# Fitting a nanobody to the surface of ComR

The surface in question is a mostly helical patch of ComR, an HTH-type transcriptional repressor from Pseudomonadota. It mixes methionines, aromatic rings and charged side chains. All structures and binding effects described here are computed, and none has been measured.

Target sequence: MARPREFDEREVLLQAMRVFWSQGYESTSLTDLLKATGLSKSSLYDTFGNKRELFLAAFEIYQQERMRMLNIYLTSEATAYASISAFFNMVLEHARAEEKPFGCMSCNEAVEFGPHDLQVQQLIERDFLGIENAFVDAIERGKIDGSISESKDAKKIARFLMINHQGLQLMARANTEIERLEDALSVMLEALQ

Starting nanobody: EVQLVESGGGLVKPGGSLRLSCAASGFTADLYFMFWFRQAPGKEREFVSAIDLLSEILYADSVKGRFTISRDNAKNSLYLQMNSLRAEDTAVYYCVTNRSASEDDKRYWGQGTLVTVSS

Here is the predicted structure of the unmutated complex.
């Protein structure tokens, strides 16, 4: 009695992902998801299971696409230092332009699920480690291209950048004064020199 | 079937402006990475600008402050507003996406639109 599938599952996941990213898990109703995806209730459940299973699949898509984007930005300039600087300046440009930025979904869900959901915590830890490793790789490239001092501890600085990236996203979501973000970024970039 | 069709190229004097459009079909453009690349005569293709599914934007240093990328979800279209054009901006401009009908990550290219900046 299942209906024939006449939709692209990846596009449905991306549509669901944007709803969860903007509203969070608890605040997202089934009605919201049906409206965003255009699916009937039975099609959604037959394909993805329940709200939690749909959320977890959507969350993983967010993390994969964010990692793809991050790697593109971190290799976008002639030197690694310039690429890291360009990435963080892009974060500031979004904060200046966006009236209600959604922030980082992994950070948002860390707050929403807190210490009580081990499965979600493990997904977030994996994502943060991925971001950290991307910064390690960029810093090591900077040592090779001469834009970052060979004396820098790539792992320690990458952890600093990853944590502060989440802080910038959080504070932008809180509508903080842009000057605070600019000051924080200035100090962060000095750590690479 | 994924298709990208660019338009809006033409001849313009230095300091002028053009707006390029890219009509997407076969996928929902705001759910995927969308790019502008360009290729000047006798040169390799180079990155110009990108907008990702999270609406984060990147520009090549050579176009920062002069070019603006945007999307229109209702028209399933990507745009590039080009201001303060220079002779070195002369190139064929391509709209590109990472959209794949399968799980394979694959880039699709439009046919390009020619921009000529000349006195």
């Amino acid at each position: 009695m299942a209906r024939p599938r006449e939709f692209d599952e990846r596009e449905v996941l991306l549509q669901a992902m944007r709803v969860f990213w903007s509203q969070g898990y608890e605040s997202t109703s089934l009605t919201d998801l049906l409206k965003a995806t255009g699916l009937s209730k039975s099609s959604l459940y037959d394909t993805f299971g329940n709200k939690r299973e749909l959320f977890l699949a959507a969350f993983e898509i967010y993390q994969q696409e964010r990692m793809r984007m991050l790697n593109i930005y971190l290799t976008s300039e002639a030197t690694a230092y310039a690429s890291i600087s360009a990435f963080f300046n892009m974060v500031l440009e979004h904060a200046r332009a966006e009236e209600k930025p959604f922030g980082c979904m992994s950070c948002n869900e860390a707050v929403e699920f807190g210490p009580h959901d081990l499965q979600v915590q493990q997904l977030i830890e994996r994502d943060f480690l991925g971001i950290e490793n991307a910064f390690v790789d960029a810093i090591e490239r900077g040592k090779i291209d001469g834009s970052i001092s060979e004396s820098k501890d790539a792992k320690k600085i990458a952890r600093f950048l990853m944590i502060n990236h989440q802080g910038l996203q959080l504070m932008a979501r809180a509508n903080t004064e842009i000057e605070r973000l600019e000051d924080a970024l200035s100090v962060m970039l000095e750590a690479l020199q | 079937e994924v298709q990208l069709v660019e338009s809006g190229g033409g001849l313009v004097k230095p300091g002028g402006s053009l707006r390029l459009s890219c009509a997407a079909s076969g996928f929902t453009a705001d759910l995927y990475f969308m790019f502008w690349f360009r290729q000047a005569p006798g040169k390799e293709r180079e990155f110009v600008s990108a907008i990702d599914l999270l609406s984060e934007i990147l520009y090549a240093d050579s176009v920062k402050g002069r070019f603006t990328i945007s999307r229109d979800n209702a028209k399933n279209s990507l745009y590039l507003q080009m201001n303060s054009l220079r002779a070195e901006d002369t190139a064929v401009y391509y709209c590109v996406t990472n959209r794949s009908a399968s799980e394979d990550d694959k880039r699709y290219w439009g046919q390009g639109t020619l921009v000529t900046v000349s006195s």

Numbering runs sequentially along each chain, without an antibody scheme. Every mutation is in the nanobody, and each variant is compared with the parent sequence, the best design so far. The starting nanobody has no reliably predicted position on the target.

## The CDR1 and CDR2 loops

What happens when CDR2 takes L to P at position 53 and I to T at position 57?

Result: The pair is predicted to be harmless but no real help, so the parent sequence stays. Backbone hydrogen bonds appear from P53 to target R18 and from T57 to target Y73, without improving the design overall.

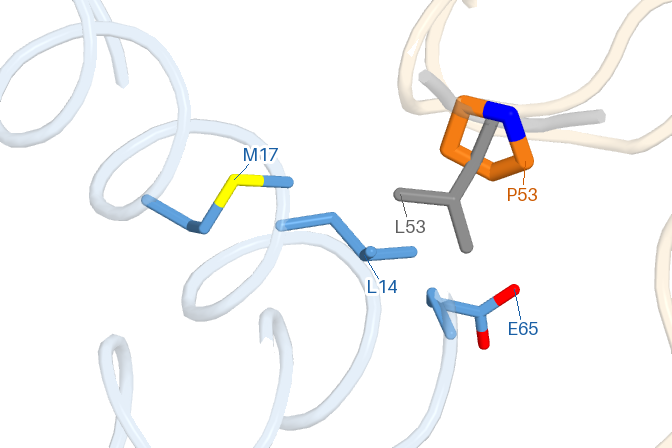
L to P at position 53 near target L14, M17 and E65, with the old side chain gray, the new one orange and target residues blue. These views use one predicted model apiece and draw its polar contacts as dashes; the text counts only contacts that most of the models share.

What about Y to I at position 32 in CDR1, with N to Y at position 98 in CDR3?

Result: This variant is less likely to bind, by the model, and is dropped. Neither it nor its parent sequence settles convincingly on ComR, so contacts cannot explain the difference.

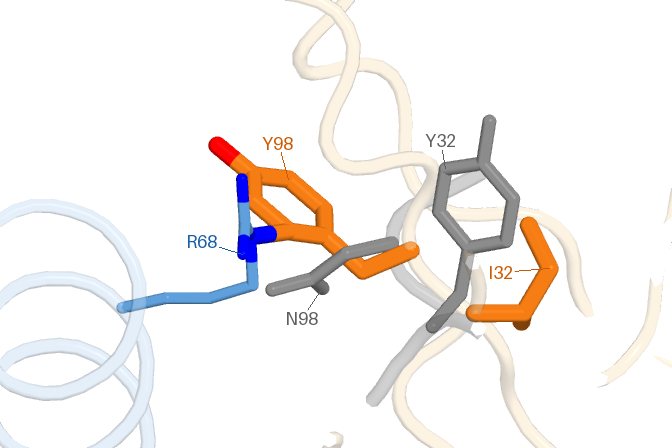
Y to I at position 32 and N to Y at position 98, with target R68 and the old binder overlaid on the new pose.

How do F to Q at position 33 in CDR1 and L to H at position 58 in CDR2 fare?

Result: They are predicted to be harmful and are not kept. Both make a hydrophobic side chain more polar, but with the placement still uncertain, no particular contact can be blamed.

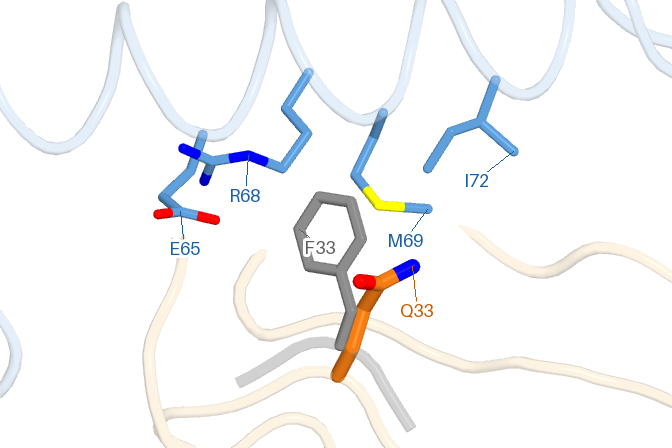
F to Q at position 33, with target E65, R68, M69 and I72.

What follows from D to F at position 30, F to Y at position 33 and E to M at position 56?

Result: The modelled interaction gets stronger, and this becomes the parent sequence. The nanobody now has a defined position. In CDR1, F30 lies against target R18 and Y33 against target R68 and M69. In CDR2, M56 nestles among target M69, Y73, F87 and M90. Methionine plausibly suits that oily cluster better than glutamate, whose charge is costly to bury, though the three mutations share the credit.

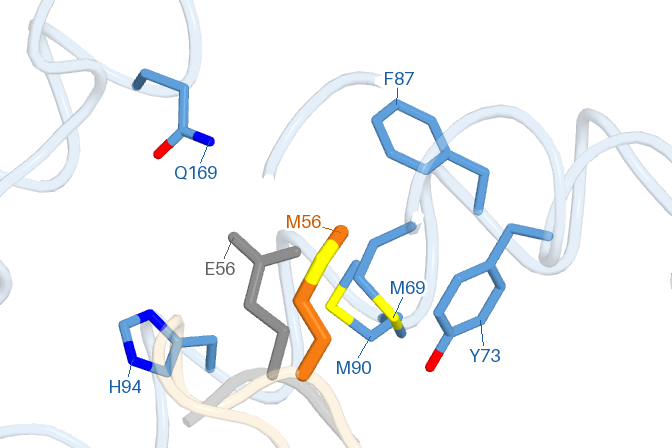
E to M at position 56, with target M69, Y73, F87 and M90.

## Side chains facing the target helices

Suppose we combine F to Y at position 27, L to Y at position 31, I to L at position 57 and S to R at position 100. What changes?

Result: Affinity is expected to fall sharply, and the variant is dropped. In the parent sequence, L31 rests on target L14 and Q15, I57 makes a backbone hydrogen bond to target Y73, and F27 and S100 graze target E11 and R10, respectively. The variant has no dependable placement. Larger side chains at 31 and 100 may crowd this helix.

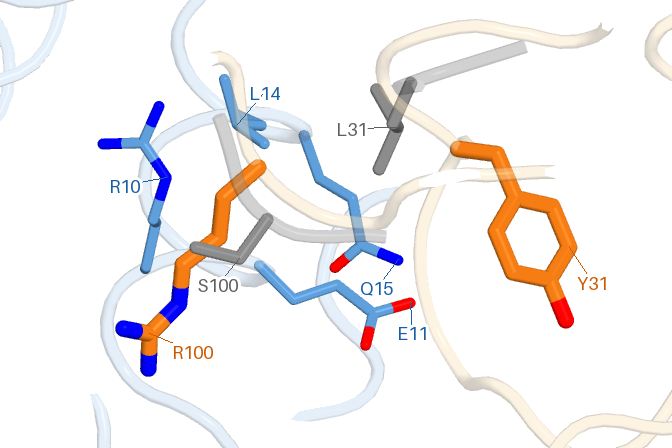
L to Y at position 31 and S to R at position 100, overlaid on the earlier pose beside target R10, E11, L14 and Q15.

What do D to S at position 52 and I to T at position 57 do to CDR2?

Result: They are predicted to be helpful, and both are carried forward. The contacts hardly explain why: position 52 still meets target M69, position 57 keeps its backbone bond to target Y73, and binder S55 loses its packing against target H94. Removing a negative charge near target E65 may contribute.

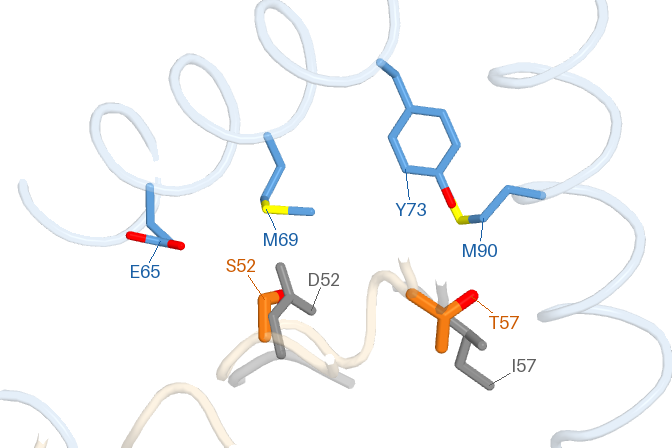
I to T at position 57 and D to S at position 52, with target E65, M69, Y73 and M90.

How does the design respond to F to D at position 30, Y to W at position 33, L to N at position 54 and L to H at position 58?

Result: The modelled interaction gets much weaker, so the parent sequence stays. Beforehand, F30 covers target R18, Y33 hydrogen-bonds to target E65, L54 sits among target M17, W21, Y62, E65 and R66, and L58 lies across target M69, I72 and Y73. Afterwards, no clear binding arrangement remains. Polar replacements probably fit these packing sites poorly, and tryptophan lacks tyrosine's hydroxyl.

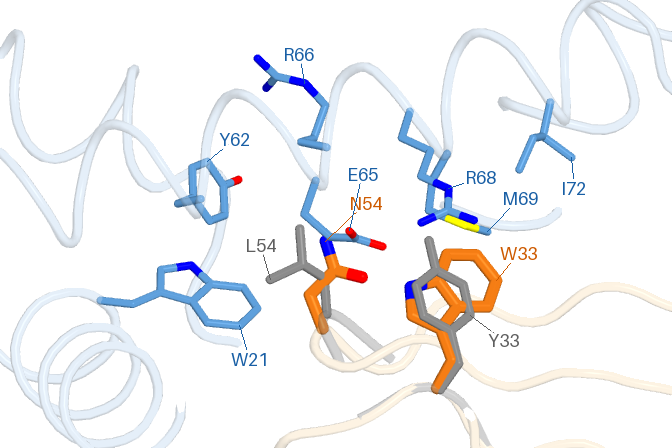
L to N at position 54 and Y to W at position 33, overlaid on the earlier pose near target W21, Y62, E65 and R68.

And Y to I at position 32 together with L to R at position 54?

Result: This pair is expected to reduce affinity greatly and is discarded. Y32 in the parent sequence leans on target E11, while L54 fills the site by target W21 and Y62. The variant cannot be placed reliably. A likely difficulty is burying arginine's charge in that site, close to target R66, although losing the Y32 ring could also matter.

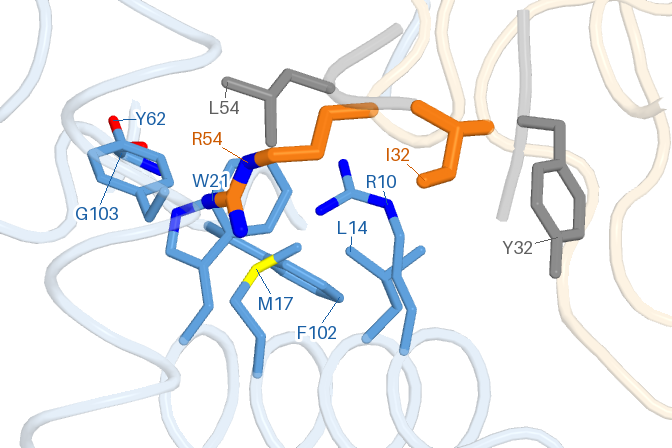
L to R at position 54 and Y to I at position 32, overlaid on the earlier pose near target R10, L14, M17, W21 and Y62.

What is the effect of F to R at position 27 with L to I at position 58?

Result: By the model, binding becomes far less likely, and neither mutation is kept. F27 has no lasting target contact, whereas L58 touches target M69, I72 and Y73, and the variant loses its defined position. Isoleucine's branching near the backbone may spoil that fit, or F27 may support the shape of CDR1.

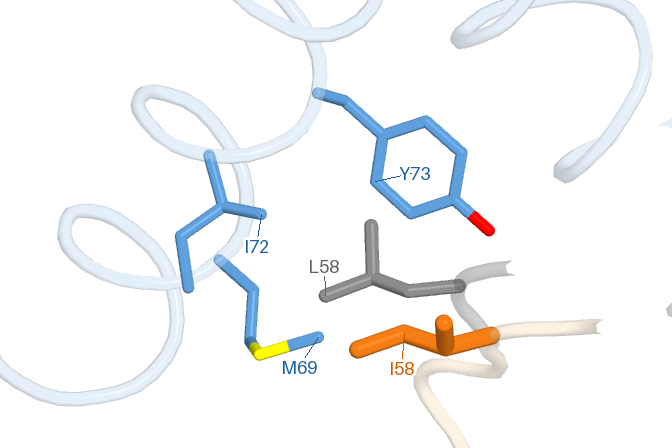
L to I at position 58, with target M69, I72 and Y73.

## Around target L14, E65 and Y73

What comes of L to K at position 31 and T to F at position 57?

Result: The combination is predicted to be very harmful, leaving the parent sequence in place. Where L31 touches target L14 and Q15, K31 reaches only Q15. F57 keeps the backbone bond to target Y73 and adds packing against target M90 and H94. Added contacts evidently need not mean a better design, and the lost hydrophobic contact may matter more.

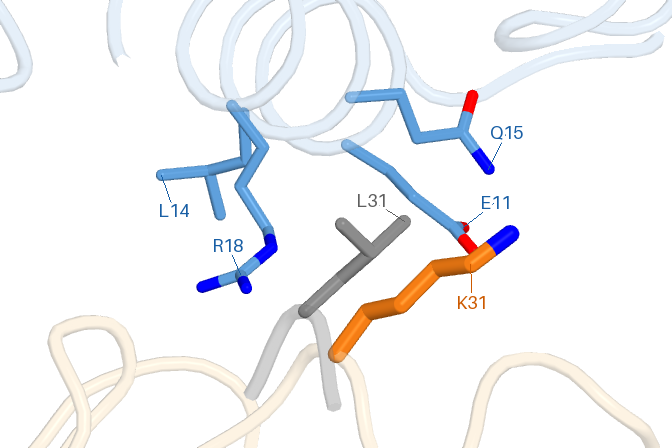
L to K at position 31, with target E11, L14, Q15 and R18.

How about L to I at position 31, S to N at position 52, S to G at position 55 and R to K at position 99?

Result: Together they are expected to enhance affinity, and all enter the parent sequence. I31 keeps target L14 and Q15 and also reaches target E11. As before, position 52 meets target M69, position 55 skims target H94, and position 99 forms a salt bridge with target E11. Elsewhere, binder T28 gains a hydrogen bond to target Q15 and L53 meets target M17, while M56 loses target Y73 and F87. A closer CDR1 fit is plausible, but no mutation is isolated.

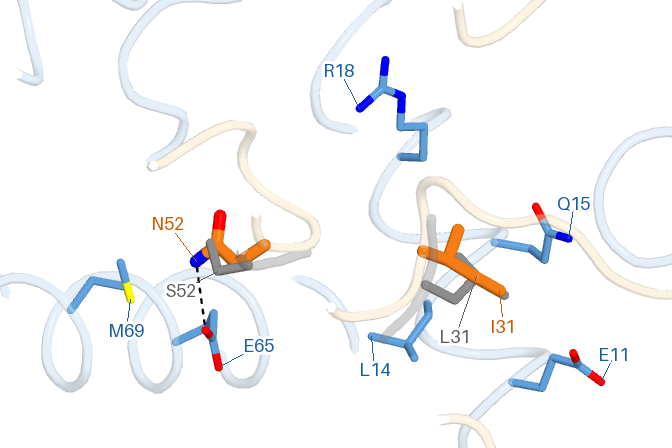
L to I at position 31 and S to N at position 52, with target E11, L14, Q15, E65 and M69.

What happens with F to W at position 30, L to F at position 54 and T to F at position 57?

Result: The modelled interaction weakens, and the variant is set aside. W30 still covers target R18. F54 gains a backbone bond to target H94 but loses leucine's contact with target M17, and F57 adds target M90 and E93. Meanwhile, Y33 loses its hydrogen bond to target E65, L53 leaves target M17, and L58 leaves target M69. The bulkier rings may nudge their neighbours out of place.

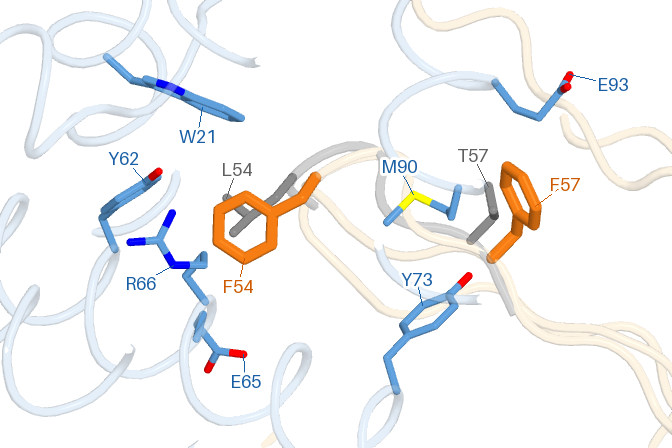
L to F at position 54 and T to F at position 57, with target W21, Y62, Y73, M90 and E93.

Where do Y to H at position 33 and M to L at position 56 lead?

Result: They are expected to reduce affinity and are not carried forward. H33 preserves hydrogen bonds to target E65 and R68 but gives up target M69. L56 keeps target M69 and M90 while trading target R66 for H94, and binder L53 loses target M17. The shorter side chains may fill this surface less well.

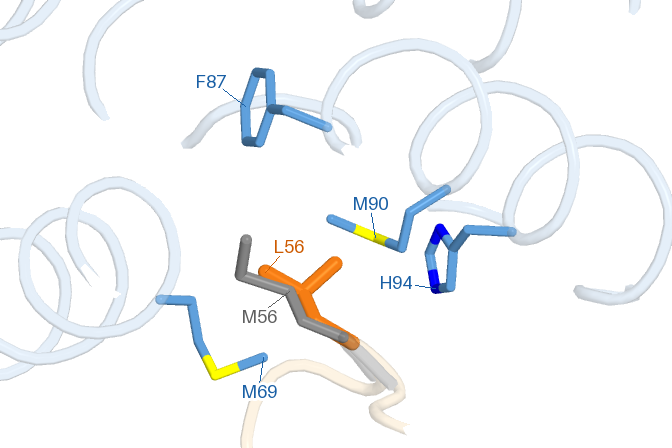
M to L at position 56, with target M69, F87, M90 and H94.

## Along the target helix bearing E11 and R18

What do L to M at position 53 and N to S at position 98 bring?

Result: The variant is more likely to bind, by the model, and becomes the parent sequence. M53 retains target L14 and E65 but not M17, and position 98 has no consistent target contact either way. Binder K99 gains a salt bridge to target D8, and N52 shifts its packing from target M69 to E65. T28 loses its bond to target Q15, and Y33 its contact with target M69. The benefit may be indirect, through loop adjustments.

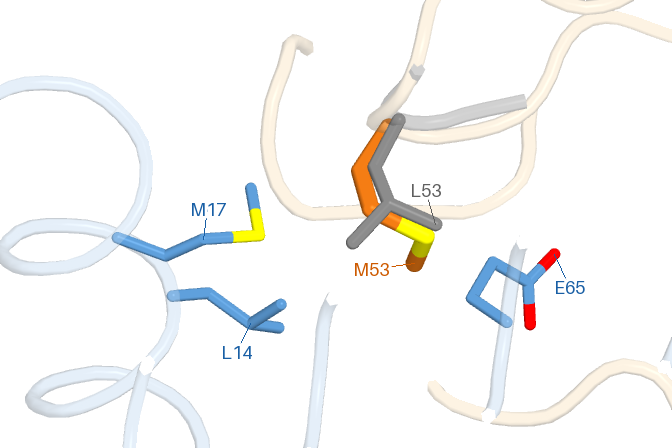
L to M at position 53, with target L14, M17 and E65.

How do I to N at position 31 and T to Y at position 57 compare?

Result: The modelled interaction is far weaker, so both are dropped. N31 keeps target L14 and hydrogen-bonds to target R18 but loses target E11 and Q15. Y57 keeps its backbone bond and adds target M90 and E93. Binder M53 gains a backbone bond to target R18, yet N52 loses target E65 and K99 its salt bridge with target E11. The new bonds apparently cannot make up for those losses.

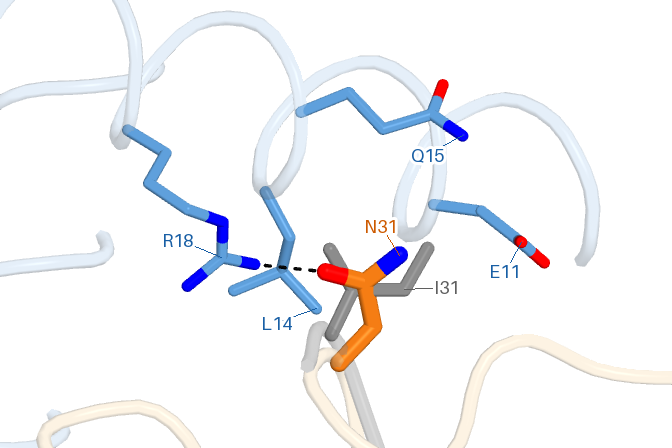
I to N at position 31, with target E11, L14, Q15 and R18.

What if CDR1 takes F to V at position 30 and I to R at position 31?

Result: A large loss of affinity is predicted, and the parent sequence stands. V30 still touches target R18, to which M53 gains a backbone bond, but R31 keeps only target Q15, losing E11 and L14. Valine offers less surface than a ring, and arginine probably suits target L14 poorly.

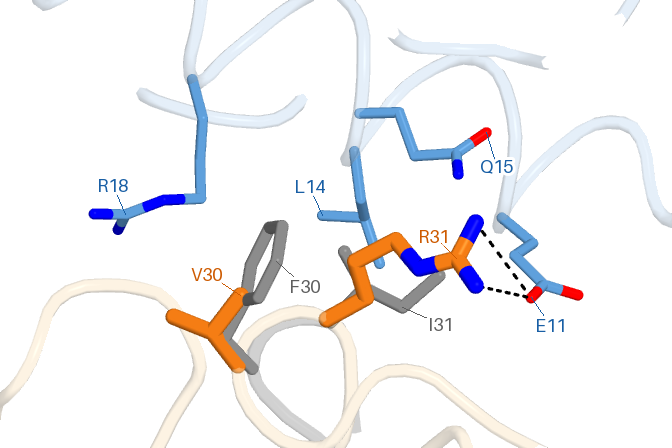
I to R at position 31 and F to V at position 30, with target E11, L14, Q15 and R18.

## The whole interface

The best design overall is the variant that introduces M53 and S98. It has a confidently modelled interface and is predicted to bind far better than the starting nanobody.

Final sequence: EVQLVESGGGLVKPGGSLRLSCAASGFTAFIYYMFWFRQAPGKEREFVSAINMLGMTLYADSVKGRFTISRDNAKNSLYLQMNSLRAEDTAVYYCVTSKSASEDDKRYWGQGTLVTVSS

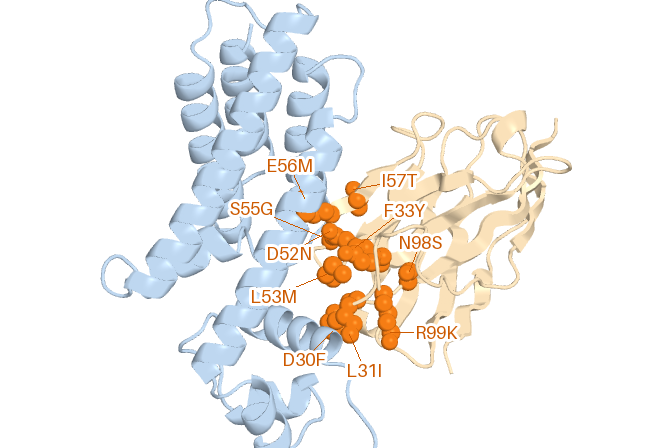
The final complex, with the target pale blue, the binder pale orange and side chains that differ from the start as orange spheres.

The predictions favor a hydrophobic CDR2 with moderately sized side chains: M53 against target L14, L54 beside target W21 and Y62, M56 against target M69 and M90, and L58 across target I72 and Y73. Position 57 bonds to target Y73 through the backbone, and threonine suffices. In CDR1, they favor F30 against target R18 and isoleucine or leucine at 31 against target L14.

Polar partners complete the modelled fit. Y32 hydrogen-bonds to target E11, Y33 and N52 to target E65, and K99 pairs with target D8 and E11. Framework K64 pairs with target E77, although binder D61 and R71 sit near like charges, target E77 and R18 respectively.

The predictions disfavor polar, charged or aromatic replacements at 31 and 54, aromatic rings at 57, and histidine or isoleucine at 58. Each of these appears only alongside other mutations, so treat them as patterns to test individually.